User: The target is UPF0235 protein KDK74_05485, from Opitutaceae.

Target sequence: MNSCLITIKAVPNAARSEIIGWMGDVLKVRLKAPPVDGKANAELCRFLAATLGLPKSAVTLATGGSSREKRVRIEDLTLDEVHRQITRP

Starting nanobody, numbered sequentially along the chain: QVQLQESGGGLVQPGGSLRLSCAASGFTDSIRIMGWFRQAPGKEREFVAASFRLISRTNYADSVKGRFTISTDNAKNTVYLQMNSLNSGDTAVYYCAAKGLGSGGIYSEEGYDYWGQGTQVTVSS

This is the structural model for those sequences.
Amino acid sequence: MNSCLITIKAVPNAARSEIIGWMGDVLKVRLKAPPVDGKANAELCRFLAATLGLPKSAVTLATGGSSREKRVRIEDLTLDEVHRQITRP
Amino acid sequence: QVQLQESGGGLVQPGGSLRLSCAASGFTDSIRIMGWFRQAPGKEREFVAASFRLISRTNYADSVKGRFTISTDNAKNTVYLQMNSLNSGDTAVYYCAAKGLGSGGIYSEEGYDYWGQGTQVTVSS
């Protein structure tokens, strides 16, 4: 079973959800969601699952529910595969 | 811009096979996922299969799993759909689609940025 943890810096209240890029090992992400009532957290997981072609249940928030810096668990991909998919060659 | 060109459609008997090809041209370095959708007469365009360009990951609609295989030749910027054990339910116009990184998922047409013109596949006895 492949899984990995990825550290996310989330910027809520964006016009659209999008990958900004990597800052070291931290992935910066804009989210089309307000930072209230778990909406940004839900959008983060939805957006990453969609981007990686995974079911919604494969991407879960591990830590950082009220923080801009969050850790997300991703099932079915190694950390290297996540980096390769998201990083420009 | 990216242009997609499908080929390989045609008429085939039930149980037969076809192989579709889709060549991408233009500014293809941004493409992360290539895939196939299909639209039968009177129905919505539906997801068939997708292949990730940079990782070993493929996804299939349940209705085609075990019968269809998607594959890629990255040197040619080409995706293929090998369709085996075809039945009348597979009759449709098949569309190639491509996307980069973005907010849309792989299973719905609004997630894809580029589309081909389509190639007809007809399964009839």
């Amino acid at each position: 079973m492949n899984s990995c943890l990825i550290t996310i810096k989330a910027v809520p209240n964006a016009a659209r959800s999008e990958i900004i890029g990597w800052m070291g090992d931290v992935l910066k992400v804009r989210l089309k969601a307000p930072p209230v009532d778990g909406k940004a957290n839900a959008e983060l997981c939805r957006f990453l699952a969609a981007t990686l072609g995974l079911p919604k249940s494969a991407v879960t928030l591990a830590t950082g529910g009220s923080s801009r810096e969050k850790r997300v668990r991703i099932e079915d991909l190694t950390l290297d595969e996540v980096h390769r998919q998201i990083t420009r060659p | 811009q990216v242009q997609l060109q499908e080929s390989g459609g045609g008429l085939v008997q039930p149980g037969g096979s076809l192989r579709l090809s889709c060549a991408a041209s233009g500014f293809t370095d941004s493409i992360r996922i290539m895939g196939w959708f299909r639209q039968a007469p009177g129905k919505e365009r539906e997801f068939v299969a997708a292949s990730f360009r940079l990782i070993s990951r493929t996804n299939y609609a349940d209705s085609v799993k075990g019968r269809f295989t998607i594959s890629t030749d990255n040197a040619k910027n080409t995706v293929y759909l090998q369709m085996n054990s075809l039945n009348s339910g597979d009759t449709a116009v098949y569309y190639c689609a491509a996307k980069g990184l973005g907010s849309g998922g792989i299973y719905s047409e609004e997630g894809y940025d580029y589309w081909g013109q389509g190639t007809q596949v007809t399964v009839s006895s």

Advisor: All structures and outcomes here are computed predictions, with no binding measurements behind them.

User: The nanobody's Ile55, in CDR2, packs against the target's Glu81 and Gln85. What does I55S do?

Advisor: It scores below the starting design, which remains the baseline. The variant has no reliable pose. Serine is probably too small and polar to cover the helix surface that isoleucine rests on.

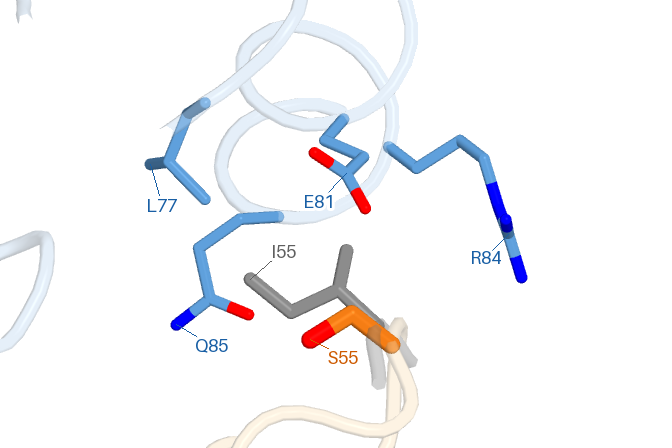
I55S laid onto the baseline's pose near target Leu77, Glu81, Arg84 and Gln85, with the old side chain gray, the new one orange and target residues blue. Here and below, any dashes link polar atoms that lie close in one sampled model; the text follows the consensus of the predictions, so the two can differ.

User: In CDR3, Ser103 lies against the target's Ser17 and Phe47. How about S103Q?

Advisor: It scores level with the baseline and is not kept. Gln103 only grazes Ser17, so the longer polar side chain seems to find nothing useful.

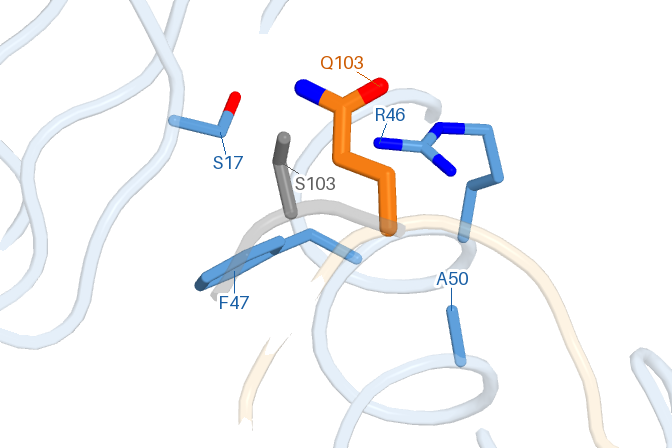
S103Q with target Ser17, Arg46, Phe47 and Ala50.

User: Arg32 in CDR1 hydrogen-bonds to the target backbone at Gln85 and Thr87, and packs on Gln85 and Pro89. What happens with R32Y?

Advisor: This variant scores below the baseline, with no dependable placement on the target. A stiff aromatic ring probably cannot reproduce the way arginine's flexible, positive side chain reaches backbone oxygens at the end of the helix.

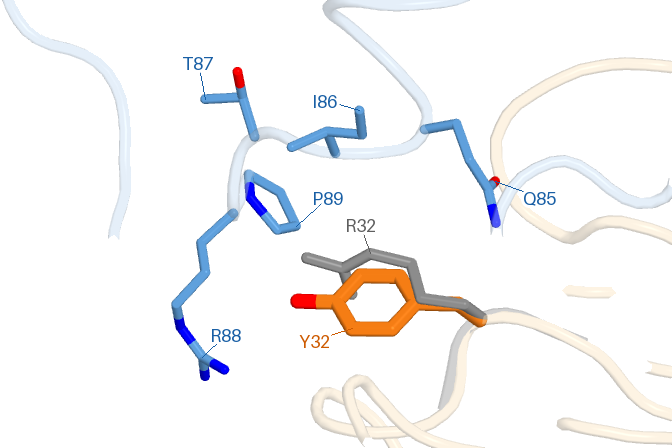
R32Y laid onto the baseline's pose, beside target Gln85 through Pro89.

User: Nearby, the binder's Ser30 has no consistent target contact. What about S30T?

Advisor: The score is about the same, so serine stays. Thr30 brushes the target's Pro89, apparently too lightly to matter.

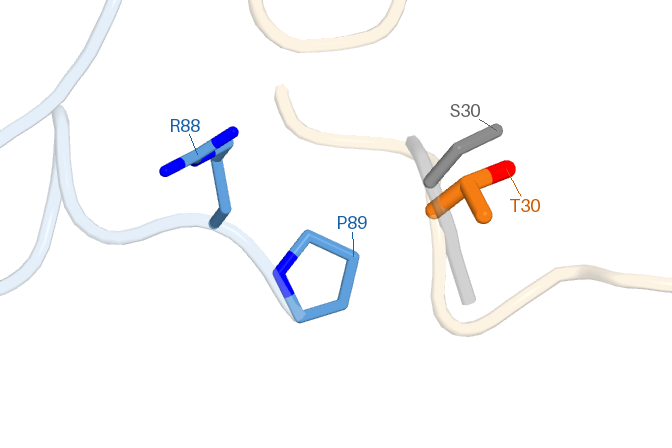
S30T with target Arg88 and Pro89.

User: In CDR3, Leu101 touches the target's Ile86, and Ser103 touches Ser17 and Phe47. What if L101P and S103P come together?

Advisor: The pair scores below the baseline and leaves the pose uncertain. Proline restricts the backbone and removes its amide hydrogen, which may distort the loop, but neither substitution can be blamed individually.

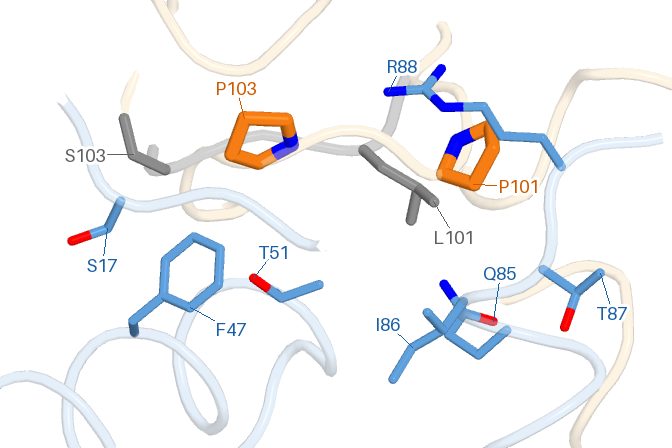
L101P and S103P with target Ser17, Phe47, Thr51 and Gln85 through Arg88.

User: Back at the binder's Arg32, which bonds to the target backbone at Gln85 and Thr87, how does R32N fare?

Advisor: It scores below the baseline, and no trustworthy pose emerges. Asparagine can donate hydrogen bonds, but it is short and neutral, suggesting that this position needs reach, positive charge or both.

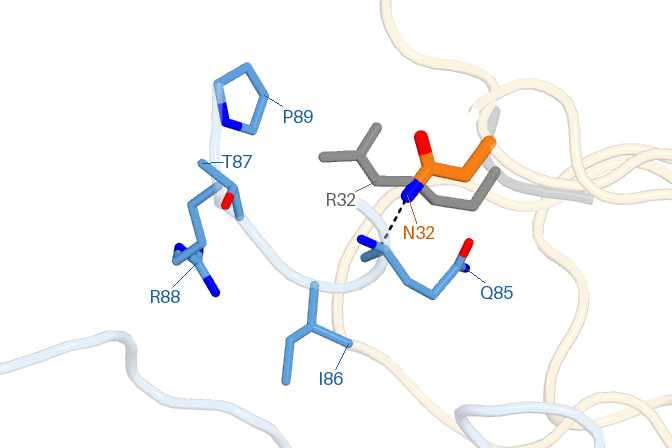
R32N with target Gln85 through Pro89.

User: And S103V, at the serine resting on the target's Ser17 and Phe47?

Advisor: That scores above the baseline and replaces it. Val103 packs on the target's Arg16 and Glu18. The binder's Gly102 and Gly104 gain backbone-to-backbone hydrogen bonds with the target's Ile19 and Ser17, respectively, and Leu101 now packs on Ile19. Valine favors an extended backbone, so it plausibly helps CDR3 pair with the edge of the target's strand.

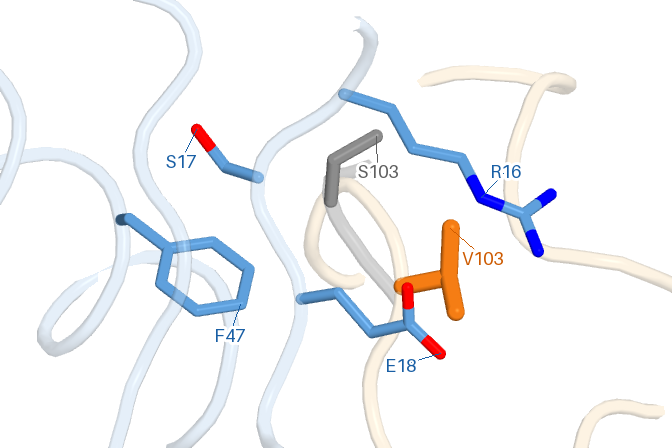
S103V with target Arg16, Ser17, Glu18 and Phe47.

User: Gly102 now has that backbone bond to the target's Ile19. What does G102M do?

Advisor: The score hardly moves, and glycine stays. Met102 keeps the bond and packs on the target's Ile19 and Thr51, while the binder's Leu101 loses Ile19 and Ile86. One hydrophobic contact seems to be traded for another.

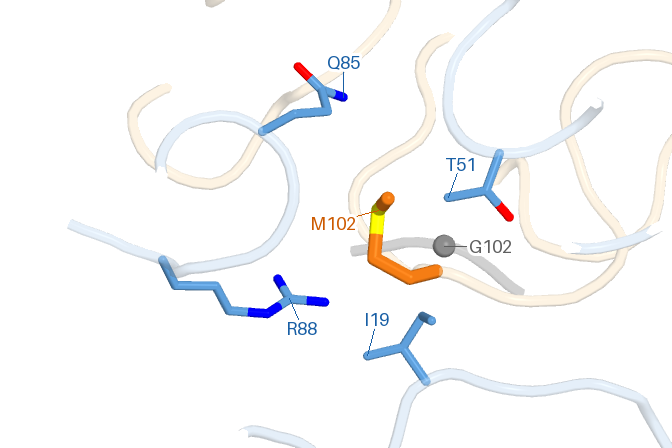
G102M with target Ile19, Thr51, Gln85 and Arg88.

User: Gly104 pairs through its backbone with the target's Ser17. What about G104A?

Advisor: The variant scores below the baseline. Ala104 holds no stable contact, so the Ser17 bond is gone. The methyl group may shift the loop while offering nothing in return.

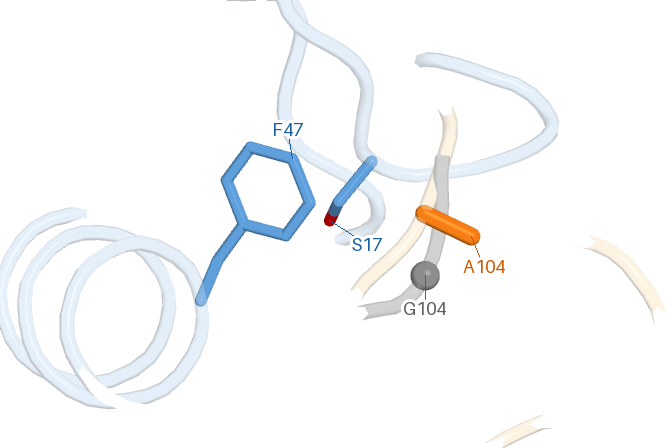
G104A with target Ser17 and Phe47.

User: And G104E, at the same glycine bonded to Ser17?

Advisor: This one scores above the baseline and is carried forward. Glu104 keeps the backbone pairing and adds a hydrogen bond to the Ser17 backbone. It packs on the target's Arg16 and Lys32 and forms salt bridges with Lys32 and Arg46. Glycine is therefore not essential: a side chain that reaches this positive patch appears to pay its way, despite the like charge of the target's Glu43 nearby.

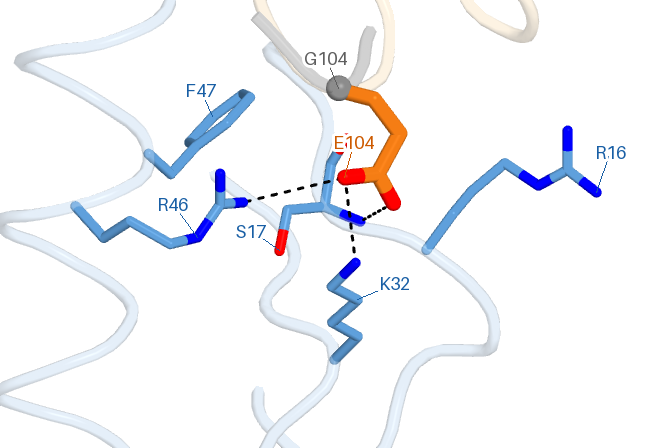
G104E with target Arg16, Ser17, Lys32, Arg46 and Phe47.

User: Ile33 in CDR1 makes only glancing contact with the target's Thr51 and Gln85. What comes of I33V?

Advisor: It scores above the baseline and becomes the new one. Val33 just grazes Gln85, and the binder's Arg57 gains packing on the target's Gly53. The smaller side chain may let neighboring loops settle, though these contacts do not clearly explain the gain.

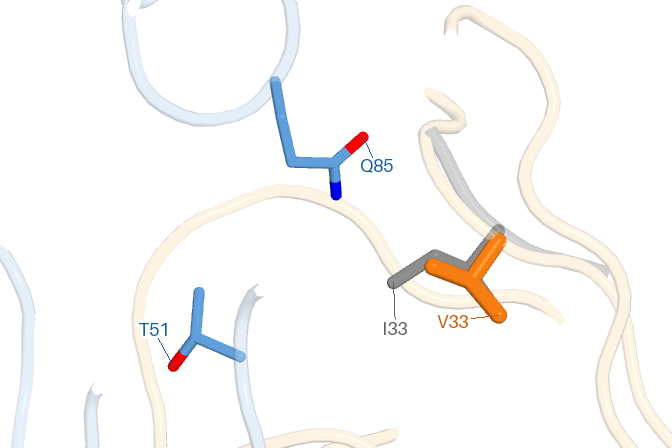
I33V with target Thr51 and Gln85.

User: Gly105 in CDR3 skims the target's Phe47, Ala50 and Thr51. How does G105R do?

Advisor: It scores far below the baseline, with no reliable pose. There is probably little room against this helix, and arginine would also bring positive charge toward the target's Lys32 and Arg46.

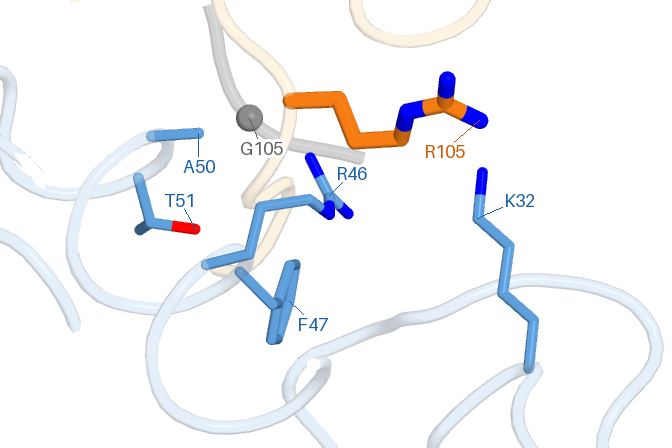
G105R laid onto the baseline's pose, with target Lys32, Arg46, Phe47, Ala50 and Thr51.

User: The binder's Gly102 still bonds to the target's Ile19. What does G102M do with Glu104 and Val33 in place?

Advisor: Again it scores about even and is not adopted. Met102 retains the bond and packs on the target's Ile19, Thr51 and Ile86, but Leu101 gives up Ile19, Ile86 and Arg88. The two binder side chains appear to compete for one patch.

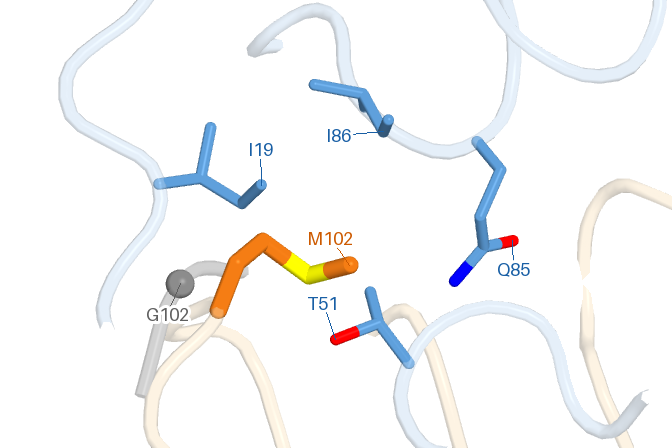
G102M with target Ile19, Thr51, Gln85 and Ile86.

User: Val103 packs on the target's Arg16 and Glu18, while Glu104 bonds to Ser17 and bridges to Lys32 and Arg46. What about V103P with E104G?

Advisor: Together they score far below the baseline. Pro103 keeps valine's packing partners and Gly104 keeps the backbone pairing, but the salt bridges vanish. The binder's Leu101 loses Ile19, and Ile106 exchanges its backbone bond with the target's Ala50 for packing. Losing glutamate probably matters, given its earlier benefit, although proline may contribute too.

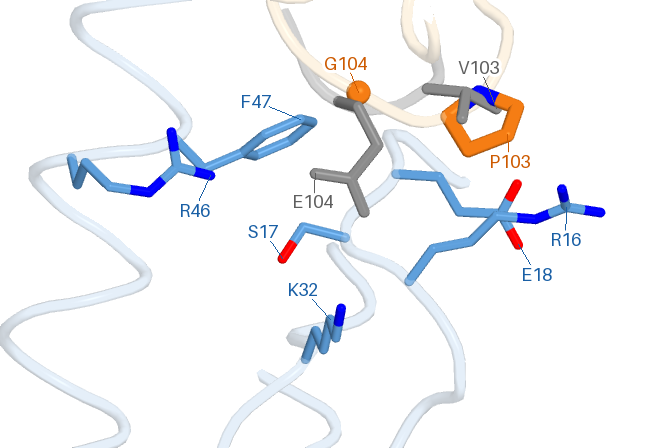
V103P and E104G with target Arg16, Ser17, Glu18, Lys32, Arg46 and Phe47.

User: Tyr107 in CDR3 rests on the target's Ala50. What is the effect of Y107K?

Advisor: The score falls far below the baseline. Lys107 finds no lasting contact, and CDR2 loosens as well: Phe52 loses the target's Thr51, while Arg57 and Asn59 stop packing on Gly53. The aromatic ring may brace the binder's loops in a way flexible lysine cannot.

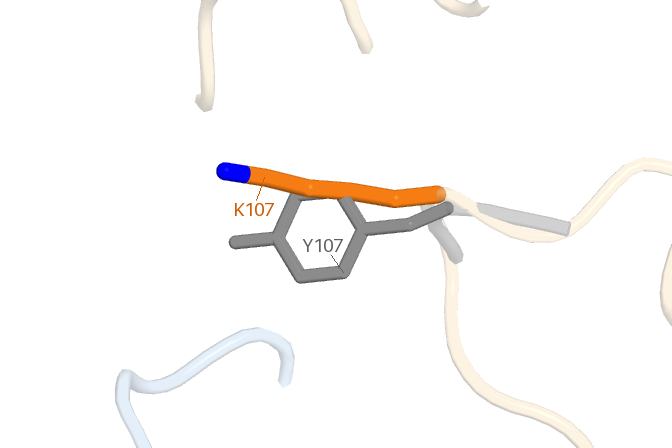
Y107K with the old binder laid onto the new pose, where no target residue is close enough to be drawn.

User: The binder's Leu54, in CDR2, packs on the target's Arg84 and bonds to it through its own backbone, and Gly102 pairs with Ile19. How do L54V and G102M fare together?

Advisor: The variant scores above the baseline, and both substitutions are kept. Val54 preserves the Arg84 contacts and adds packing on Gln85, while the binder's Arg32 gains a bond to the Arg84 backbone. Met102 keeps its backbone bond and covers Ile19 and Ile86, as Leu101 releases those two and Arg88. Since G102M alone made little difference, valine may help by fitting closer to the helix. L54V is not tested alone, however, so the gain could need both.

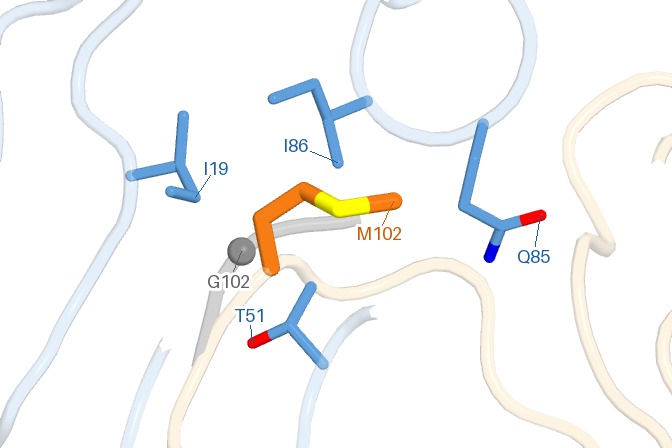
G102M with target Ile19, Thr51, Gln85 and Ile86.

User: The binder's Arg32 now bonds to the target backbone at Arg84 and Thr87, and packs on Gln85 and Pro89. What about R32H?

Advisor: It scores far below the baseline. His32 only brushes Gln85, Thr87 and Pro89. The binder's Val54 also loses its Arg84 bond and Gln85 packing, and Arg57 loses its bond to Gly53. Shorter and mostly neutral, histidine seems unable to anchor the helix end, with effects spreading to CDR2.

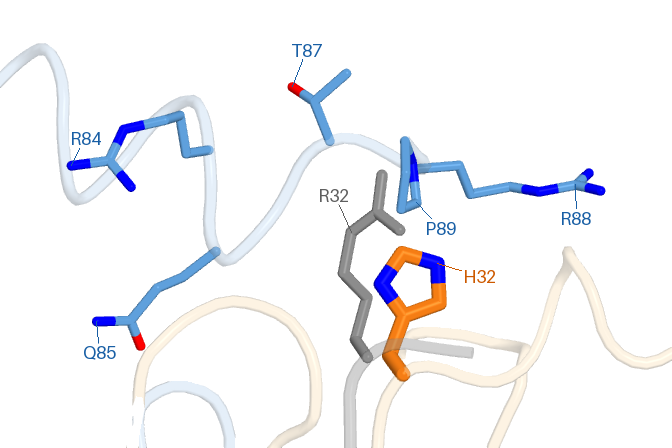
R32H with target Arg84, Gln85, Thr87, Arg88 and Pro89.

User: Asn59 in CDR2 packs on the target's Gly53 and hydrogen-bonds to its backbone. What does N59Y do?

Advisor: This variant scores far below the baseline and cannot be placed with confidence. Tyrosine is likely too bulky for the close approach that lets a small amide bond to this loop.

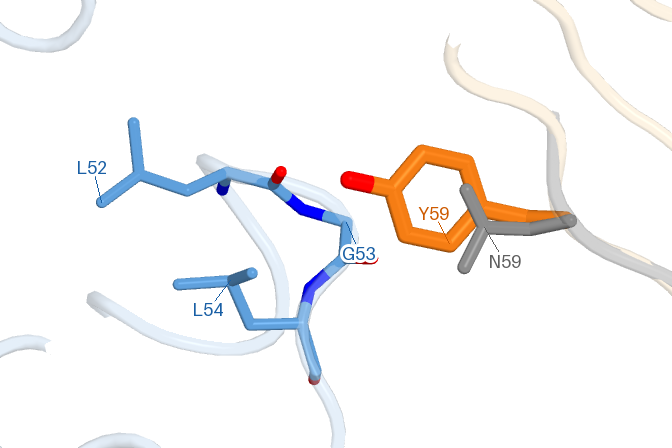
N59Y laid onto the baseline's pose, with target Leu52, Gly53 and Leu54.

User: And R32K, at the arginine bonded to the target's Arg84 and Thr87 and packed on Gln85 and Pro89?

Advisor: It scores on a par with the baseline, so arginine stays. Lys32 keeps both hydrogen bonds and the Gln85 packing, although it loses Pro89 and the binder's Val54 loses Gln85. Set against tyrosine, asparagine and histidine, this suggests that a long, positive hydrogen-bond donor is what counts.

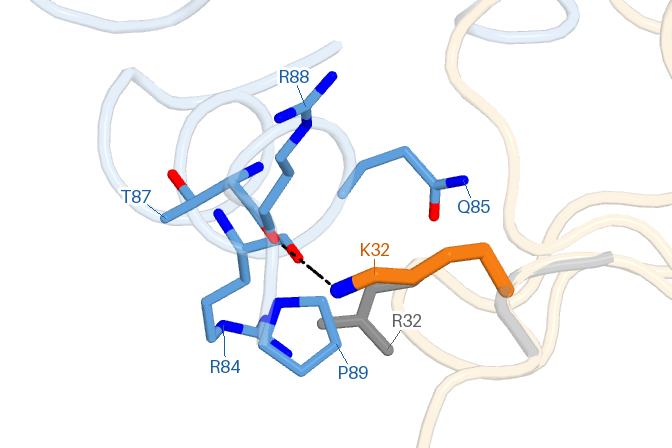
R32K with target Arg84, Gln85, Thr87, Arg88 and Pro89.

User: Which design is best overall?

Advisor: The one carrying I33V, L54V, G102M, S103V and G104E. It scores far above the starting nanobody, and its interface is predicted with confidence.

Final sequence: QVQLQESGGGLVQPGGSLRLSCAASGFTDSIRVMGWFRQAPGKEREFVAASFRVISRTNYADSVKGRFTISTDNAKNTVYLQMNSLNSGDTAVYYCAAKGLMVEGIYSEEGYDYWGQGTQVTVSS

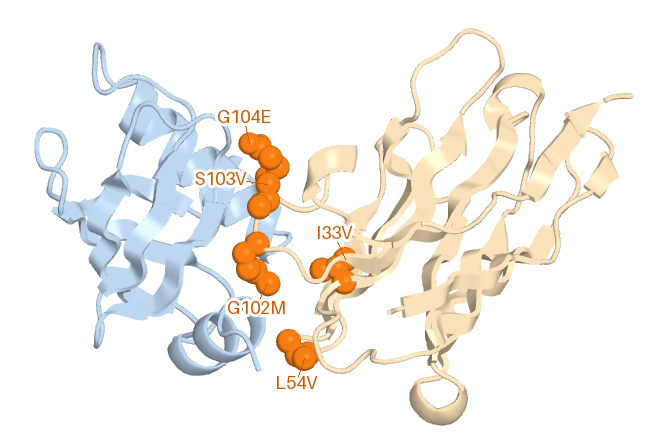
The whole final complex, with the target pale blue, the binder pale orange and the side chains that differ from the start as orange spheres.

User: What does this target want from a binder?

Advisor: The predictions favor a grip on three areas. At the target's last helix and tail, from Glu81 to Pro89, they favor arginine or lysine at binder position 32 to bond to exposed backbone, with hydrophobic Ile55 and Val54 against the helix. Valine is preferred to isoleucine at neighboring position 33.

Around the target's Ala50 to Gly53, they favor a small polar Asn59, an aromatic Tyr107 and room-saving Gly105. The binder's Phe52, Arg57 and Ile106 also make contacts here, though no substitution tests them.

Along the target's Arg16 to Ile19, they favor CDR3 backbone pairing, with valine at 103 and glutamate at 104 reaching the target's Lys32 and Arg46. Position 102 accepts glycine or methionine, and the binder's Glu110 adds an untested salt bridge to Arg16.

The predictions argue against short or ring-shaped side chains at 32, serine at 55, tyrosine at 59, alanine at 104, arginine at 105 and lysine at 107. Both variants that put proline into CDR3 also score below their baselines, though each carries a second change.